Side-chain swaps in a minibinder against a bacterial protein

Our target is a bacterial dinitrogenase iron-molybdenum cofactor biosynthesis domain-containing protein, with this sequence: MKVILIGEHDKGLGTPFPASTVSGKRRRTIIADVGLNCALGNAFIFVMGGKTHPNDLTSMTAGFDVVVALGAVAENACIEQGISPTRLPHPAVRGQAQLAALRDGLGALAIRQRGGGQ

The starting binder has 70 residues: SKELREKKEILAALIRNYENHAKSYKKVAAEAAKGPTKEKEEDLANIAWYKTVLANEIRKKKREIRALEQ

The site spans strands, loops and helices of the target, and the binder meets it with two helices. The first lies along the target's Gly14–Pro16 loop and the strand carrying Ile45 and Val47. The second runs from the target's Arg28, past Leu40 and a hydrophobic patch of Ile4, Met60 and Phe64, to Asp56. All structures here are computed, and every change in binding is a model's judgment of the interface rather than a measurement.

We swap only binder residues, comparing each mutant with the best so far, the working design.

We begin with Arg16→Gln + His21→Arg, and predicted affinity decreases sharply. The binder's Arg16 had hydrogen-bonded to the backbone of target Val47, and its His21 had rested against target Gly14 and Thr15. The mutant cannot be placed reliably, so we have no new contacts to inspect.

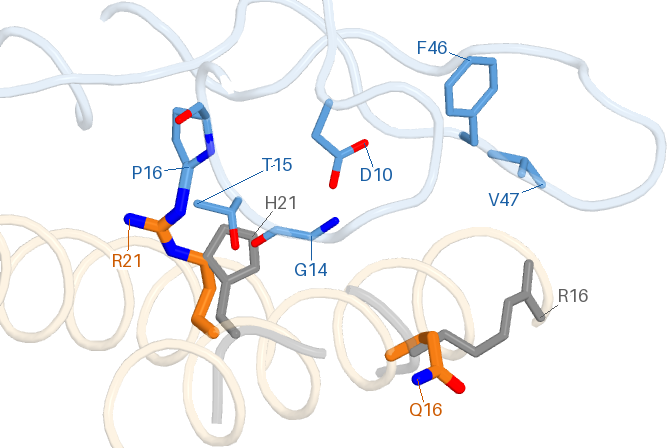
His21→Arg and Arg16→Gln near target Gly14, Thr15 and Val47, with old side chains gray, new ones orange and target residues blue. In every panel, a dashed line is a polar contact in that particular model; some don't hold up in repeat predictions, and the text doesn't count them.

For Glu9→Asp + Asn20→His + Glu39→Lys + Ile47→Ala, the predicted effect is strongly negative. Again no trustworthy complex emerges. Of the four original residues, only Glu9 had a substantial contact, a salt bridge to target Lys51. Aspartate may be too short to keep it, but we cannot single out one swap.

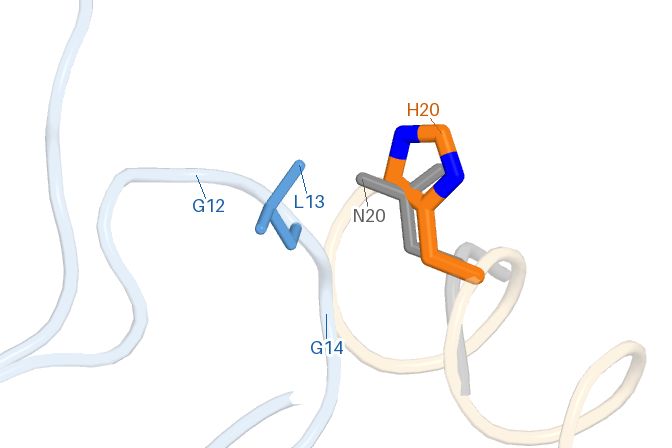
Asn20→His beside target Gly12, Leu13 and Gly14.

With Asn17→Ser + His21→Gln + Ser24→Ala + Glu69→Gln, predicted affinity decreases. The binder's new Gln21 hydrogen-bonds to target Gly14 and Thr15, but Ser17 loses the bond to target Asp10, and Ala24 has no hydroxyl to offer the Gly14 backbone. Position 69 stays clear of the interface. The lost bonds may outweigh the new ones.

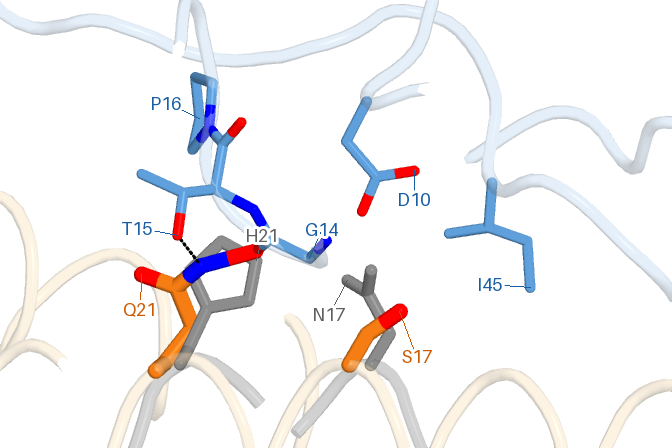
His21→Gln and Asn17→Ser with target Asp10, Gly14 and Thr15.

Next is Asn17→Gln + Ser24→Gly + Glu39→Asp + Glu57→Lys, which brings a large decrease in predicted affinity. Its placement is too uncertain to read. The swaps alter those same two hydrogen-bonding residues, along with the binder's Glu57, which had lain against target Asn55 and Asp56.

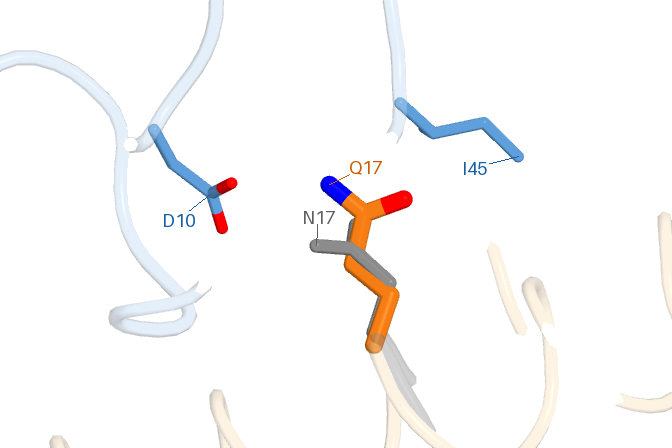
Asn17→Gln near target Asp10 and Ile45.

Tyr50→Phe alone has a negative predicted effect. Removing the hydroxyl removes a hydrogen bond to target Asn55, and the ring trades target Pro16 for Ile4 and Leu40, while the binder's Trp49 loses touch with Ile4. The hydroxyl may help set the ring's position.

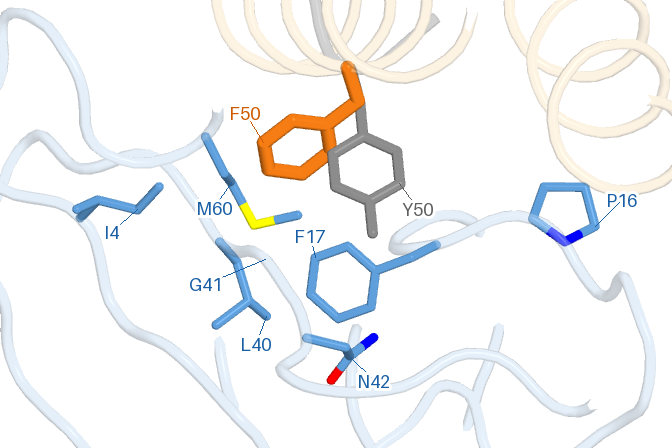
Tyr50→Phe among target Ile4, Pro16, Leu40, Gly41 and Met60.

When we try His21→Thr + Tyr50→Ser, predicted affinity decreases steeply. The binder's Thr21 finds the target's Gly14 backbone, but Ser50 only grazes Pro16 and Leu40, where tyrosine had covered Pro16, Gly41 and Met60. Serine probably leaves a gap that its hydroxyl cannot make up for.

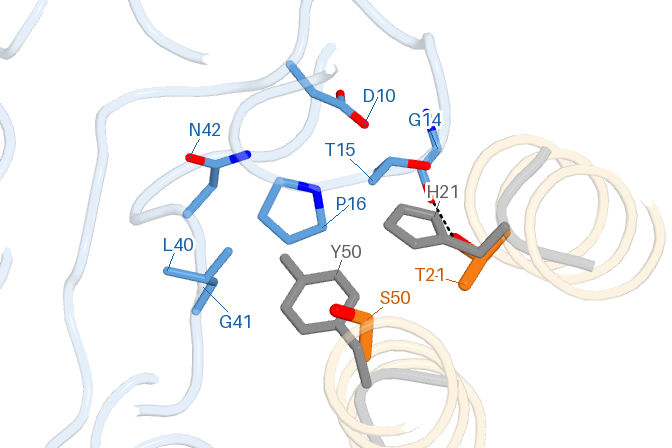
Tyr50→Ser and His21→Thr with target Gly14, Pro16, Leu40 and Gly41.

Glu39→Ala leaves predicted affinity essentially unchanged. The glutamate only brushed target Arg28, and alanine makes no lasting contact, so this charge seems dispensable here.

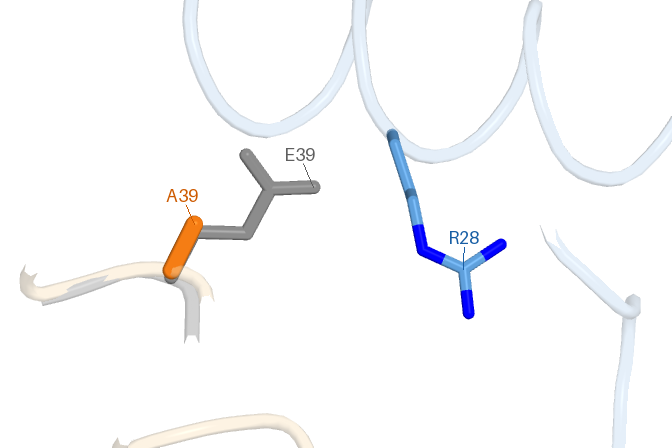
Glu39→Ala opposite target Arg28.

The predicted effect of Ile47→His is neutral. Histidine sits more closely against target Thr15, and the binder's His21 gains a hydrogen bond there, but its Tyr50 loses target Asn55 and Met60. Gains and losses may cancel, and we keep the starting design.

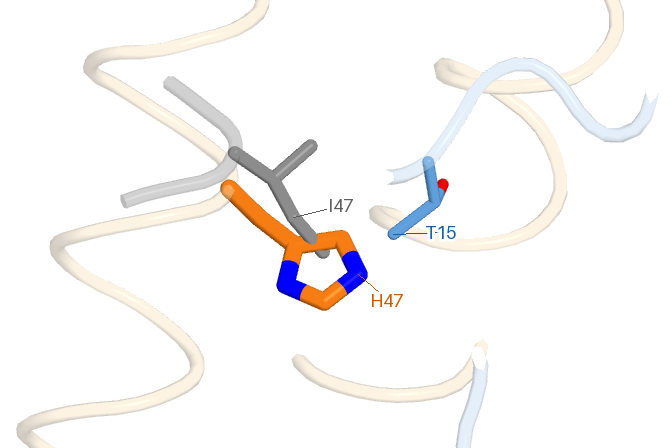
Ile47→His next to target Thr15.

Asn46→Trp + Ile47→Leu + Val53→Phe + Glu57→Ile decreases predicted affinity. The larger rings reach further, Trp46 to target Pro16 and Phe53 to target Ser59, while Leu47 still skims Thr15. But Ile57 gives up a hydrogen bond to the target's Asp56 backbone, and the binder's His21 and Tyr50 lose some packing. Added bulk may be disturbing its neighbors.

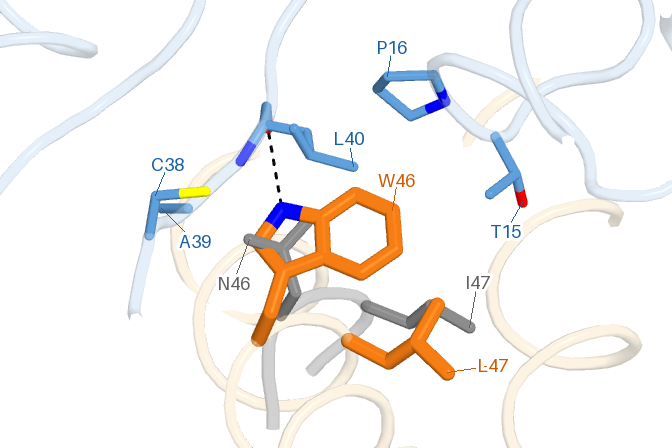
Asn46→Trp and Ile47→Leu with target Thr15, Pro16, Ala39 and Leu40.

With Trp49→Phe, predicted affinity increases. Phenylalanine keeps target Ile4, Met60 and Phe64 and adds Ala39, so the smaller, wholly nonpolar ring probably fits this patch better. The first helix gains too: Glu9 meets target Val47, and Asn17 and His21 bond to the backbones of target Phe46 and Thr15, although the binder's Asn46 loses its bond to Leu40. This becomes the working design.

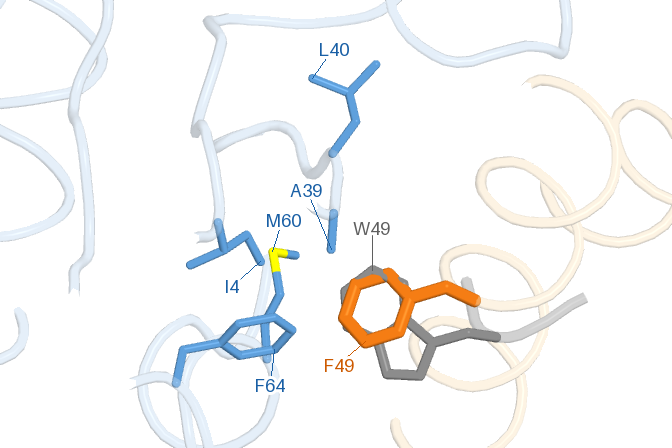
Trp49→Phe among target Ile4, Ala39, Met60 and Phe64.

On that background, Glu9→Gly + Ile10→Leu + Asn20→Gln + Tyr50→Phe has a strongly negative predicted effect. The model finds no convincing arrangement. Glycine cannot bridge to target Lys51 and tends to weaken helices, phenylalanine cannot bond to target Asn55, and leucine reshapes the residue that met target His53. Any of these could contribute.

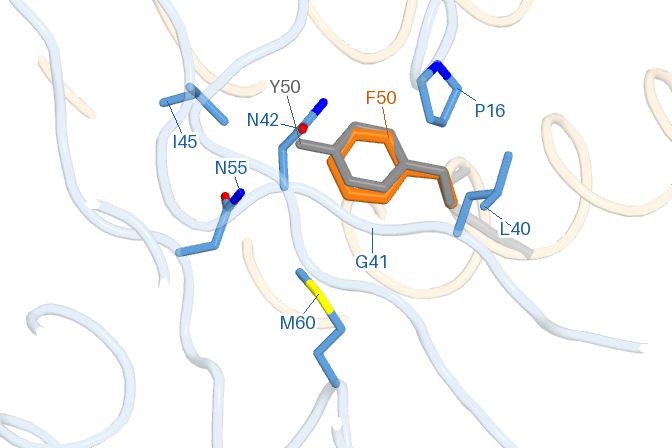
Tyr50→Phe near target Pro16, Gly41 and Asn55.

Now Asn46→Gln, and predicted affinity decreases markedly. Locally it looks harmless, since glutamine still lies against target Leu40 and adds a bond to its backbone. Yet the three first-helix contacts that arrived with the binder's Phe49 disappear. One extra methylene may shift how the binder sits in this background.

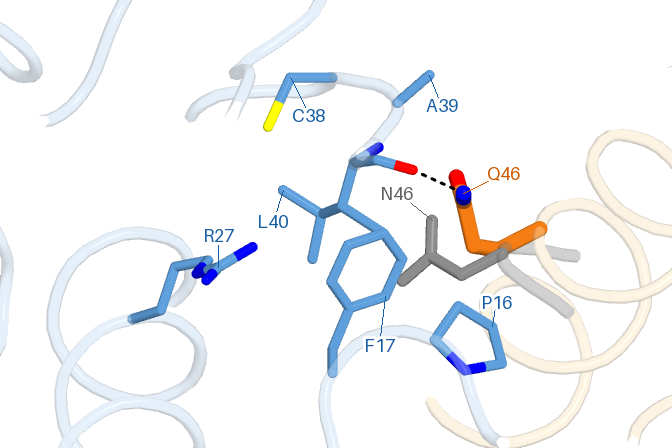
Asn46→Gln beside target Cys38, Ala39 and Leu40.

Glu39→Lys + Leu54→Gln also produces a large decrease in predicted affinity. In the working design, Glu39 forms a salt bridge with target Arg28, which a positive lysine cannot. Gln54 loses leucine's light touch on target Ile45 and Asn55. The same three first-helix contacts vanish, and the binder's Glu57 sits near the like-charged target Asp56.

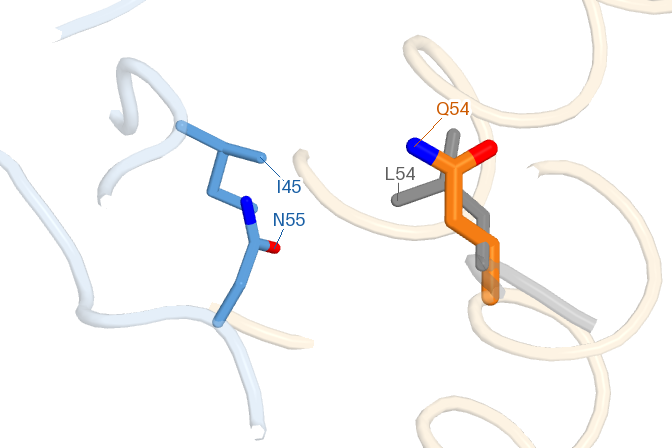
Leu54→Gln near target Ile45 and Asn55.

For Val53→Phe + Glu57→Gln, the predicted effect is positive. Valine reached only target Met60, whereas phenylalanine spreads over Asn55, Asp56, Ser59 and Met60. Gln57 makes little contact but removes a negative charge beside target Asp56. Either swap could help, and Phe53 appeared earlier in a poorer mutant, so its company seems to matter. We carry both forward.

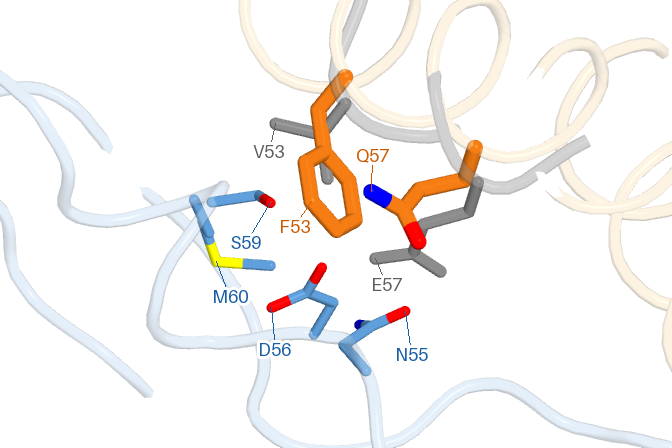
Val53→Phe and Glu57→Gln with target Asn55, Asp56, Ser59 and Met60.

His21→Gln + Glu39→Gln + Glu42→Leu + Asn46→Gln increases predicted affinity. Leu42 reaches target Asn37, where glutamate had no stable contact, and Gln46 bonds to the target's Cys38 backbone while staying against Leu40. Gln21 bonds to the backbone of target Gly14 instead of Thr15, and Gln39 rests on target Arg28 without a salt bridge. The binder's Asn17 and Ser24 lose backbone bonds. Asn46→Gln was costly alone, so its value probably depends on its surroundings. All four swaps join the working design.

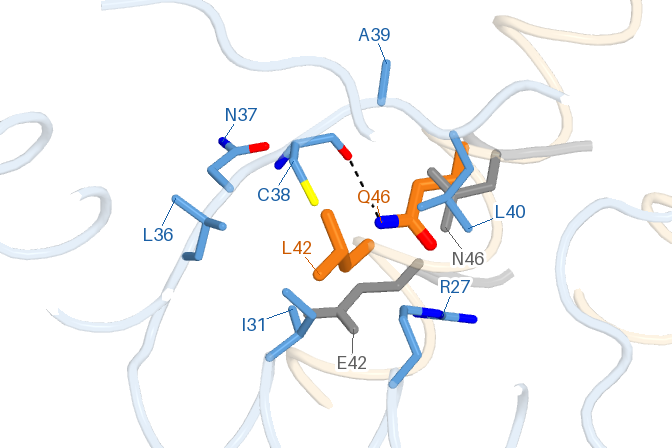
Asn46→Gln and Glu42→Leu with target Asn37, Cys38 and Leu40.

With Gln21→Asn + Ser24→Leu + Gln39→Tyr + Tyr50→Trp, predicted affinity decreases. Asn21 keeps the bond to target Gly14, Leu24 reaches target Thr15, and Tyr39 meets target Ala32 instead of Arg28. Trp50 covers more surface but lacks the bond to target Asn55, and the binder's Phe53 loses Asp56 and Ser59. The larger ring may be displacing its neighbor, though no swap is isolated.

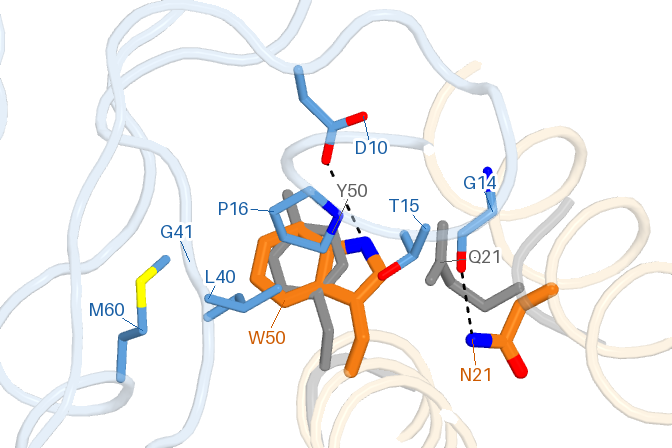
Tyr50→Trp and Gln21→Asn with target Gly14, Thr15, Pro16 and Met60.

The best design overall therefore carries His21→Gln + Glu39→Gln + Glu42→Leu + Asn46→Gln + Trp49→Phe + Val53→Phe + Glu57→Gln. Its interface is modelled with confidence, and its predicted affinity is far above that of the start.

Here is its sequence: SKELREKKEILAALIRNYENQAKSYKKVAAEAAKGPTKQKELDLAQIAFYKTFLANQIRKKKREIRALEQ

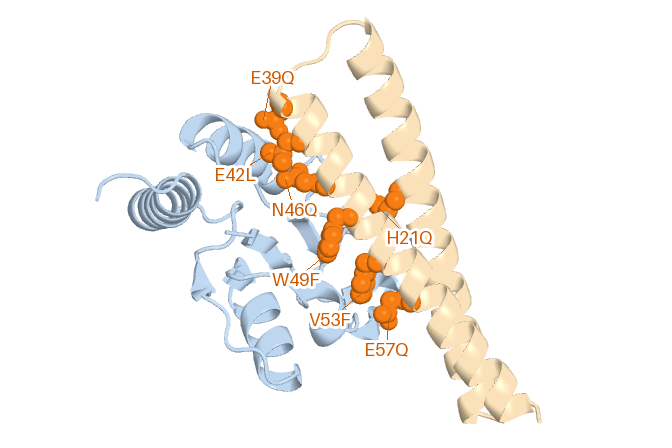
The final complex, with the target pale blue, the binder pale orange and side chains that differ from the start as orange spheres.

So what does this target want? The predictions favor three aromatic residues on the binder's second helix. Phe49 fills the target's Ile4, Ala39, Met60 and Phe64 patch, and is the only improvement shown by a single swap. Tyr50 lies over target Pro16 and Gly41 and bonds to Asn55, and every mutant replacing it fares worse. Phe53, paired with neutral Gln57, covers target Asn55, Asp56, Ser59 and Met60.

Around these, the favored design keeps Asp43 and Lys60 opposite the target's Arg28 and Asp56, and nonpolar Ile10, Ala13 and Leu14 against its His53, Val47 and Ile45, though none was tested alone. Its glutamines at 21 and 46 bond to target backbone, and they are favored as a set with Gln39 and Leu42.

The predictions argue against replacing the binder's Tyr50 or adding Gln46 alone, and, less firmly, against lysine facing target Arg28 or disturbing the binder's Glu9 and Asn17. They also warn that more contacts need not mean higher predicted affinity, because a swap can gain locally while the binder loses its hold elsewhere.